Designing a minibinder against a DUF72 domain-containing protein

The target is a DUF72 domain-containing protein from Bacteroidota.

Target sequence: MKVERKIHIGTSGWSYKHWKGIFYPENVKPAEYLTFYARHFHVSELNNSFYKLPSREIVAKWLDMVPRDFIFCPKMSRYLSHLKKLRDPQEPLDRFFNIFQPFADRLGPILIQLPANSRFHAEVAGRFYEETDRYEGFRFALEVRHPSWFSEESIVLMRKHGITLVFSQADQFPYHEEITAKDIYLRFHGPTSLYSSSYPDDVLEDYAEKLSTWAEDGHQVWAFFNNDVGGHALDNARRLQEMVDVREPVPG

Starting binder sequence: MSLYDYYIEVTAKYLKIVKENDDPEVVMEKLRELIAKVKANPKFGEHADDIYDLFKRDLEERLQ

All structures and binding changes here are computed predictions, not lab measurements.

The starting design has no reliable placement on the target, so its Ile51, in helix 3, has no clear partner. Does Ile51Val make the binder stick better? No, predicted binding stays roughly where it was. Trimming one carbon leaves the binder unsettled, and the starting design remains the incumbent, the best so far.

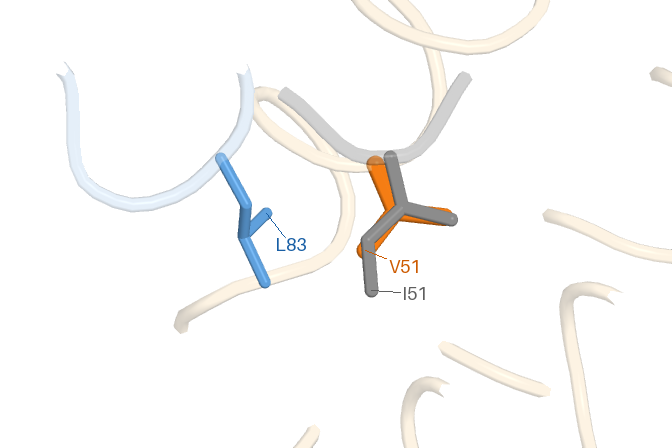
Ile51Val near target Leu83, with the old side chain gray, the new one orange and target residues blue. Here and below, any dashes link polar atoms that lie close in one sampled model; some don't hold up in repeat predictions, and the text doesn't count them.

Binder Asp58, also in helix 3, likewise has no dependable contacts. Would Asp58Glu compromise the binder's hold? Unlikely; the predicted hold stays about the same. The longer acid forms a salt bridge with target Arg78, but that earns no gain, and the mutation is dropped.

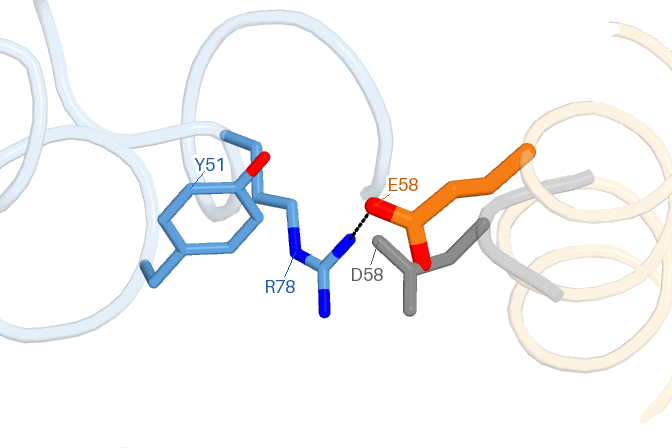
Asp58Glu with target Tyr51 and Arg78.

Binder Leu54 is another helix 3 residue without a defined partner. True or false: the Leu54Met design and the incumbent bind about equally? True, according to the prediction. Methionine rests against target Arg78, His82 and Leu83, yet offers no advantage, so leucine stays.

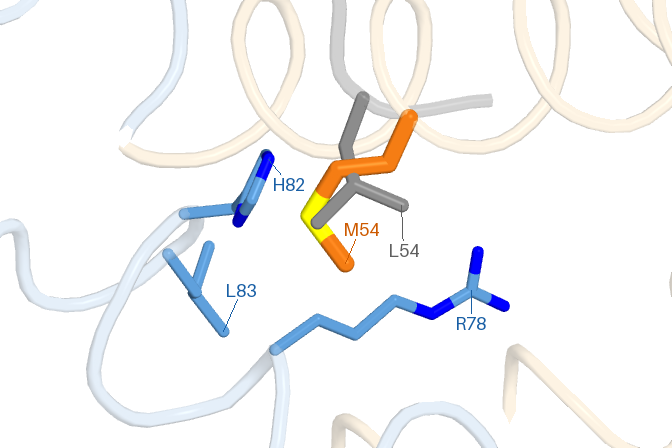
Leu54Met with target Arg78, His82 and Leu83.

In helix 1, binder Tyr7 has no settled contacts either. Does Tyr7Phe undermine the incumbent? No, it improves predicted binding and becomes the new incumbent. The binder now has a defined placement, with Phe7 against target Arg78, Tyr79 and Leu83. Removing the hydroxyl may make the ring easier to bury against the nonpolar parts of these side chains.

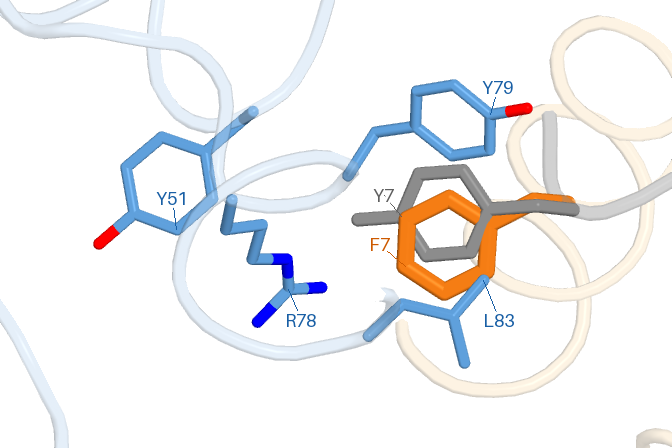
Tyr7Phe with target Tyr51, Arg78, Tyr79 and Leu83.

Binder Tyr4, in helix 1, hydrogen-bonds to the backbone of target Leu53 and lies against Leu53, Tyr79 and Arg95. Could Tyr4Leu cost the binder some grip? Yes, the predicted grip loosens greatly. The design loses its reliable placement, plausibly because leucine supplies neither the broad ring nor the hydrogen bond.

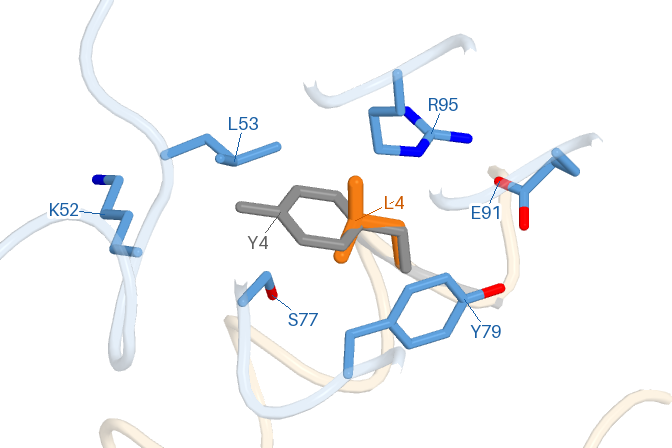
Tyr4Leu, overlaid on the incumbent's pose, with target Leu53, Tyr79 and Arg95 among the residues drawn.

Tyr4Met/Phe7Tyr changes both the binder's link to target Leu53 and its ring against target Arg78, Tyr79 and Leu83. Is it true that this leaves binding unaffected? No, predicted binding drops sharply. Again there is no trustworthy placement. The pair removes a likely anchor and reverses an earlier gain, so either mutation could contribute.

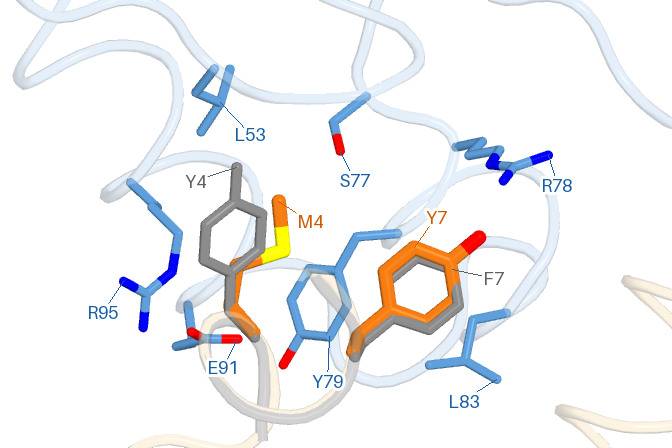
Tyr4Met/Phe7Tyr, overlaid on the incumbent's pose, with target residues including Leu53, Arg78, Tyr79 and Leu83.

Tyr4Phe keeps the binder's ring and removes only the hydroxyl that reaches target Leu53. Does it make the binder stick better? No, it makes predicted binding far worse. The binder no longer settles in a dependable position, which suggests that the ring needs its hydrogen bond to anchor this design.

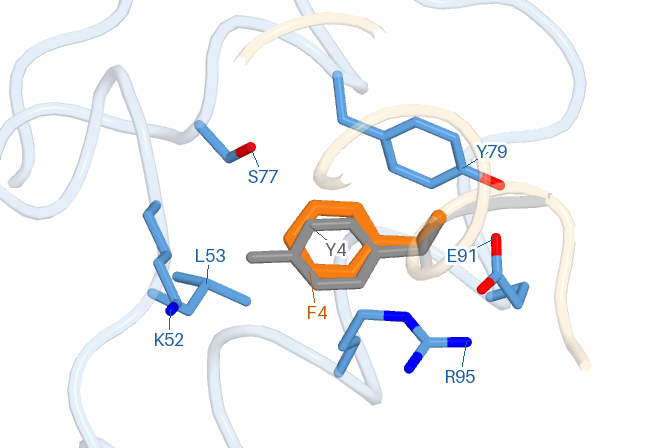
Tyr4Phe, overlaid on the incumbent's pose, with target residues including Leu53, Tyr79 and Arg95.

Binder Thr11, further along helix 1, only grazes target Arg78. Would Thr11Ser compromise the hold? Unlikely; the hold is predicted to tighten greatly, and this design becomes the incumbent. Ser11 hydrogen-bonds to Arg78, while binder Asp58 gives up its salt bridge to that arginine. Without threonine's methyl group, the hydroxyl may be freer to find a good bonding angle.

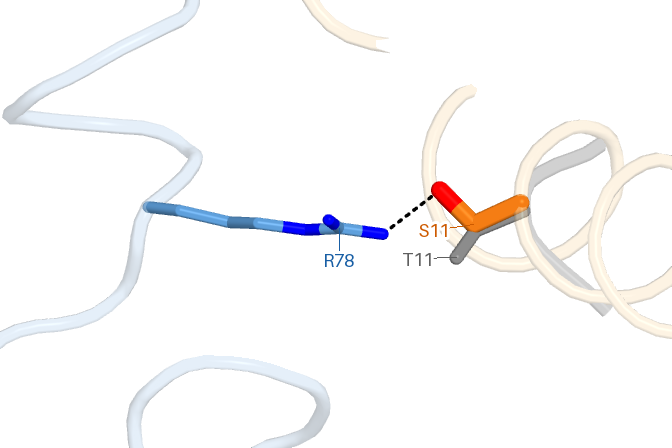
Thr11Ser with target Arg78.

Binder Asp58 now just brushes target Arg78, and Gln64, at the binder's tail, brushes target Leu194. True or false: Asp58Tyr/Gln64Asn and the incumbent bind about equally? False; the design is predicted to bind far worse. Neither new residue keeps a steady target contact, although binder Ser2 gains a hydrogen bond to target Arg95. Replacing an acid near Arg78 with a bulky ring may hurt, but the two mutations' effects cannot be separated.

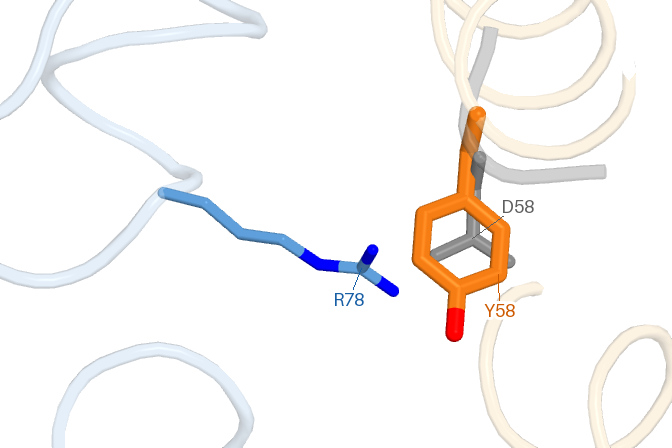
Asp58Tyr with target Arg78.

Binder Arg57, in helix 3, leans on Asn117 in a target loop. Does Arg57Asn undermine what the incumbent does well? No, it keeps pace in predicted binding. The shorter asparagine hardly reaches Asn117, suggesting that this contact matters little. The incumbent stays unchanged.

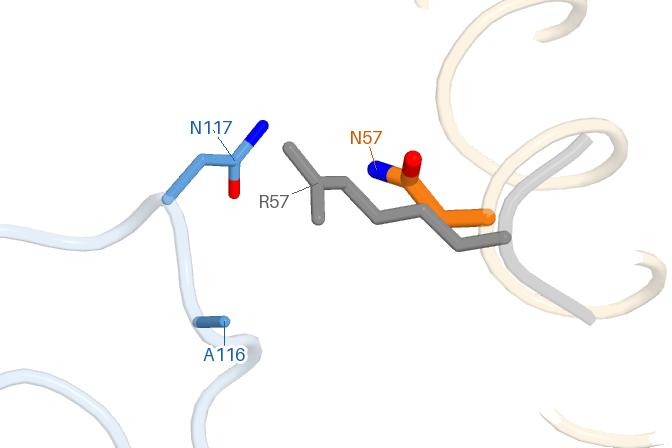
Arg57Asn with target Ala116 and Asn117.

With Ser11 in place, binder Tyr4 still bonds to the backbone of target Leu53 and lies against Tyr79 and Arg95. Could Tyr4Phe cost this incumbent some grip? Yes, the predicted grip loosens severely. Reliable placement is lost again, so the bond from Ser11 apparently cannot make up for the missing hydroxyl.

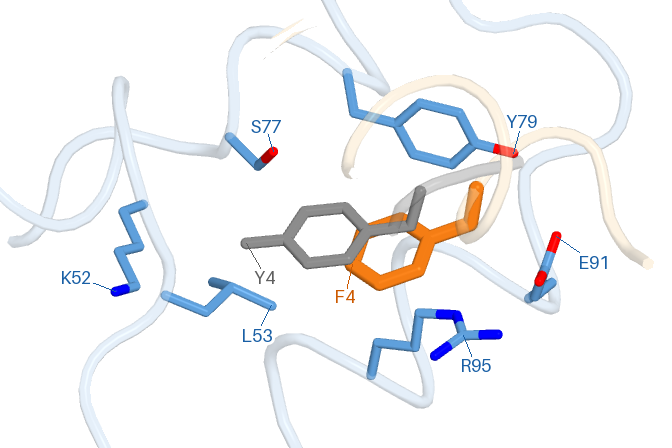
Tyr4Phe with target residues including Leu53, Tyr79 and Arg95.

Binder Asp53, in helix 3, hydrogen-bonds to target Asn117. Is it true that Asp53Asn leaves binding unaffected? No, binding is expected to drop. Despite its similar shape, asparagine holds no lasting contact with the target. The charged carboxylate is probably the better hydrogen-bond acceptor here.

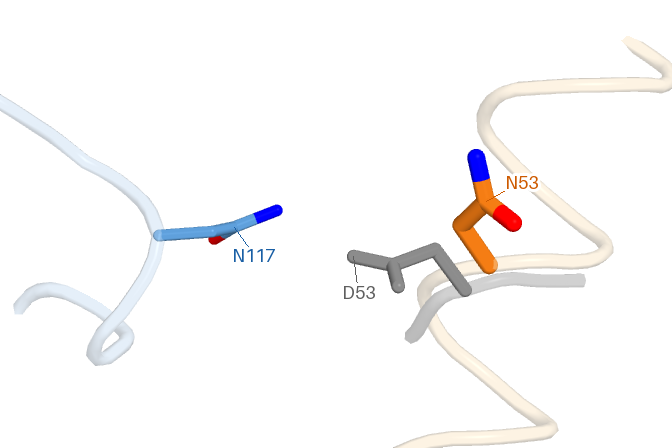
Asp53Asn with target Asn117.

Binder Leu54 sits against target Arg78, His82 and Leu83, while binder Arg57 rests on target Asn117. Does Leu54Val/Arg57Asn make the binder stick better? Yes, it improves predicted binding, and both mutations enter the incumbent. Val54 keeps leucine's partners, and Asn57 lightly touches target His82. Binder Ile51 now meets target Leu83, and the salt bridge to target Lys85 passes from binder Asp50 to Asp53. Since Arg57Asn alone changes little, valine is the likelier cause, perhaps by letting helix 3 settle closer, though the two could act together.

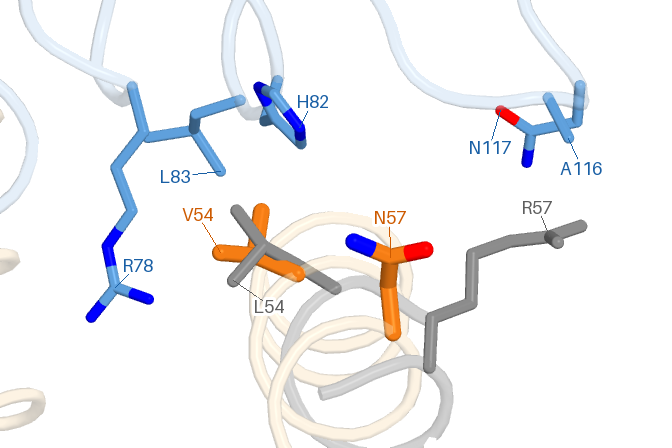
Leu54Val/Arg57Asn with target Arg78, His82, Leu83, Ala116 and Asn117.

In this incumbent, binder Tyr4 retains its bond to target Leu53, and binder Phe7 its seat on target Arg78, Tyr79 and Leu83. Would Tyr4Met/Phe7Tyr compromise the hold? Unlikely; the predicted hold stays about the same, and the incumbent is retained. Met4 lies along target Tyr79, Glu91, Pro92 and Arg95, while Tyr7 touches Tyr79 and Leu83 and takes over the hydrogen bond to Arg78 from binder Ser11.

Elsewhere, binder Ser2 bonds to target Glu91, and binder Asp5 pairs with target Arg95, though it also nears the like-charged Glu91. Binder Ile8 leaves target Lys52, and binder Asp53 loses its bridge to target Lys85. Gains and losses seem to balance, so a pair of mutations that is very costly in one design can be tolerated in another.

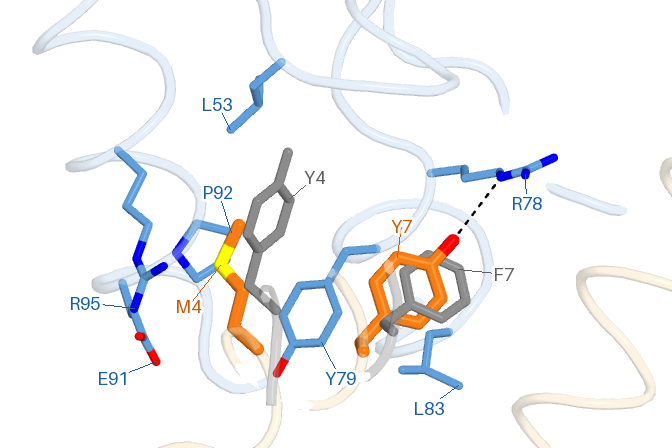
Tyr4Met/Phe7Tyr with target Leu53, Arg78, Tyr79, Leu83, Glu91, Pro92 and Arg95.

Binder Val54 nestles against target Arg78, His82 and Leu83. True or false: Val54Glu and the incumbent bind about equally? False; the design is predicted to bind far worse. Glutamate forms a salt bridge with Arg78 and still touches His82, but leaves Leu83, and binder Ser11 loses its bond to Arg78. The acid probably sacrifices nonpolar packing while drawing the arginine away from a useful partner.

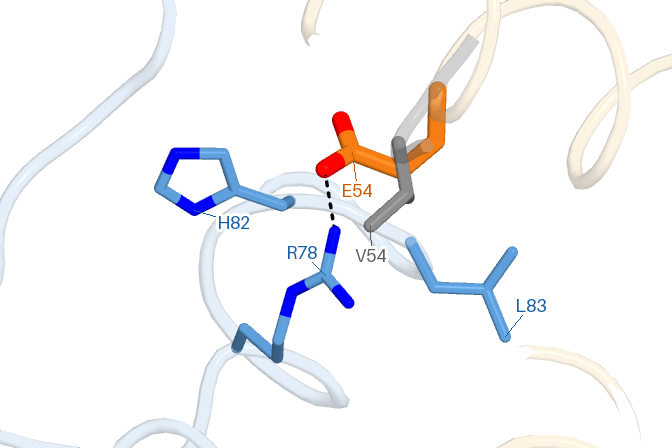
Val54Glu with target Arg78, His82 and Leu83.

Val54Leu/Glu61Val changes that same valine along with binder Glu61, a helix 3 residue that skims target Tyr195. Does it undermine what the incumbent does well? Yes, predicted binding weakens. Both positions keep their partners, but binder Ile51 loses target Leu83, and binder Asp53 loses its bonds to target Lys85 and Asn117. This fits the idea that a larger residue at 54 shifts helix 3, although Glu61Val may share the blame.

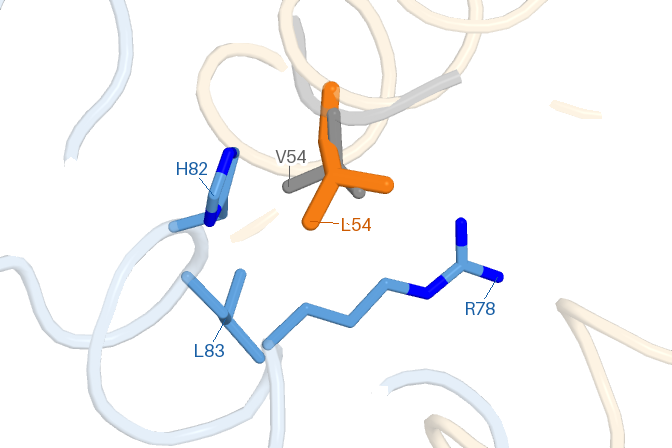
Val54Leu with target Arg78, His82 and Leu83.

Binder Gln64, in the terminal loop, makes only glancing contact with target Leu194. Could Gln64Ile cost the binder some grip? No, the predicted grip stays much as before. Isoleucine does settle against Leu194, but a contact at a presumably mobile chain end may add little, and the mutation is not kept.

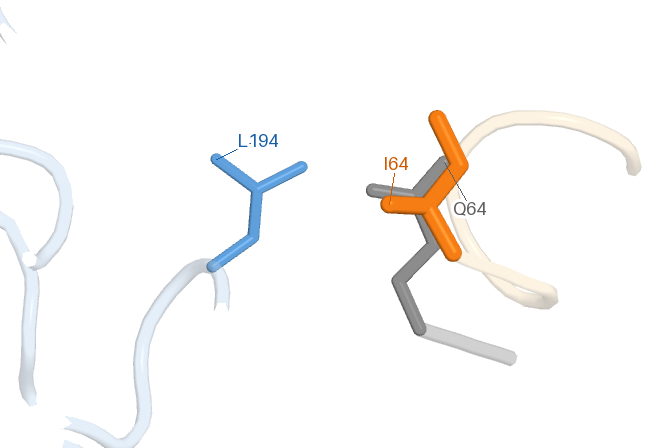
Gln64Ile with target Leu194.

The best design overall carries Tyr7Phe/Thr11Ser/Leu54Val/Arg57Asn. It is predicted to bind far better than the start, with a confidently modelled interface.

Final binder sequence: MSLYDYFIEVSAKYLKIVKENDDPEVVMEKLRELIAKVKANPKFGEHADDIYDVFKNDLEERLQ

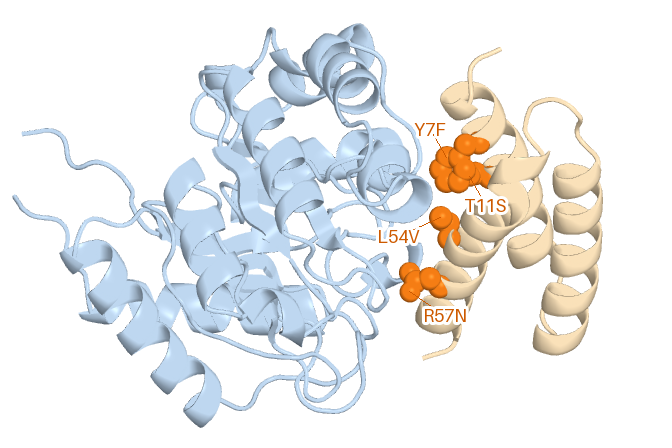
The final complex, with the target pale blue, the binder pale orange and the side chains that differ from the start as orange spheres.

The predictions favor a binder that covers target Arg78, Tyr79, His82 and Leu83 with two helices. On binder helix 1, they favor tyrosine at 4 to reach the backbone of target Leu53, phenylalanine at 7 for packing, and a small serine at 11 to hydrogen-bond with Arg78. Binder Leu3 adds packing against target Tyr79 and Leu83, and binder Ile8 against target Lys52. On helix 3, they favor a compact, nonpolar valine at 54 and an aspartate at 53 for target Lys85 and Asn117, with binder Ile51 resting on target Leu83.

The predictions disfavor an acid at binder position 54, a neutral amide at 53, and the Asp58Tyr/Gln64Asn pair. Replacing binder Tyr4 is risky, tolerated only as Tyr4Met/Phe7Tyr in a design where other contacts rearrange. An added salt bridge to target Arg78 brings no predicted gain at either position tried, so a new contact is best judged together with whatever it displaces.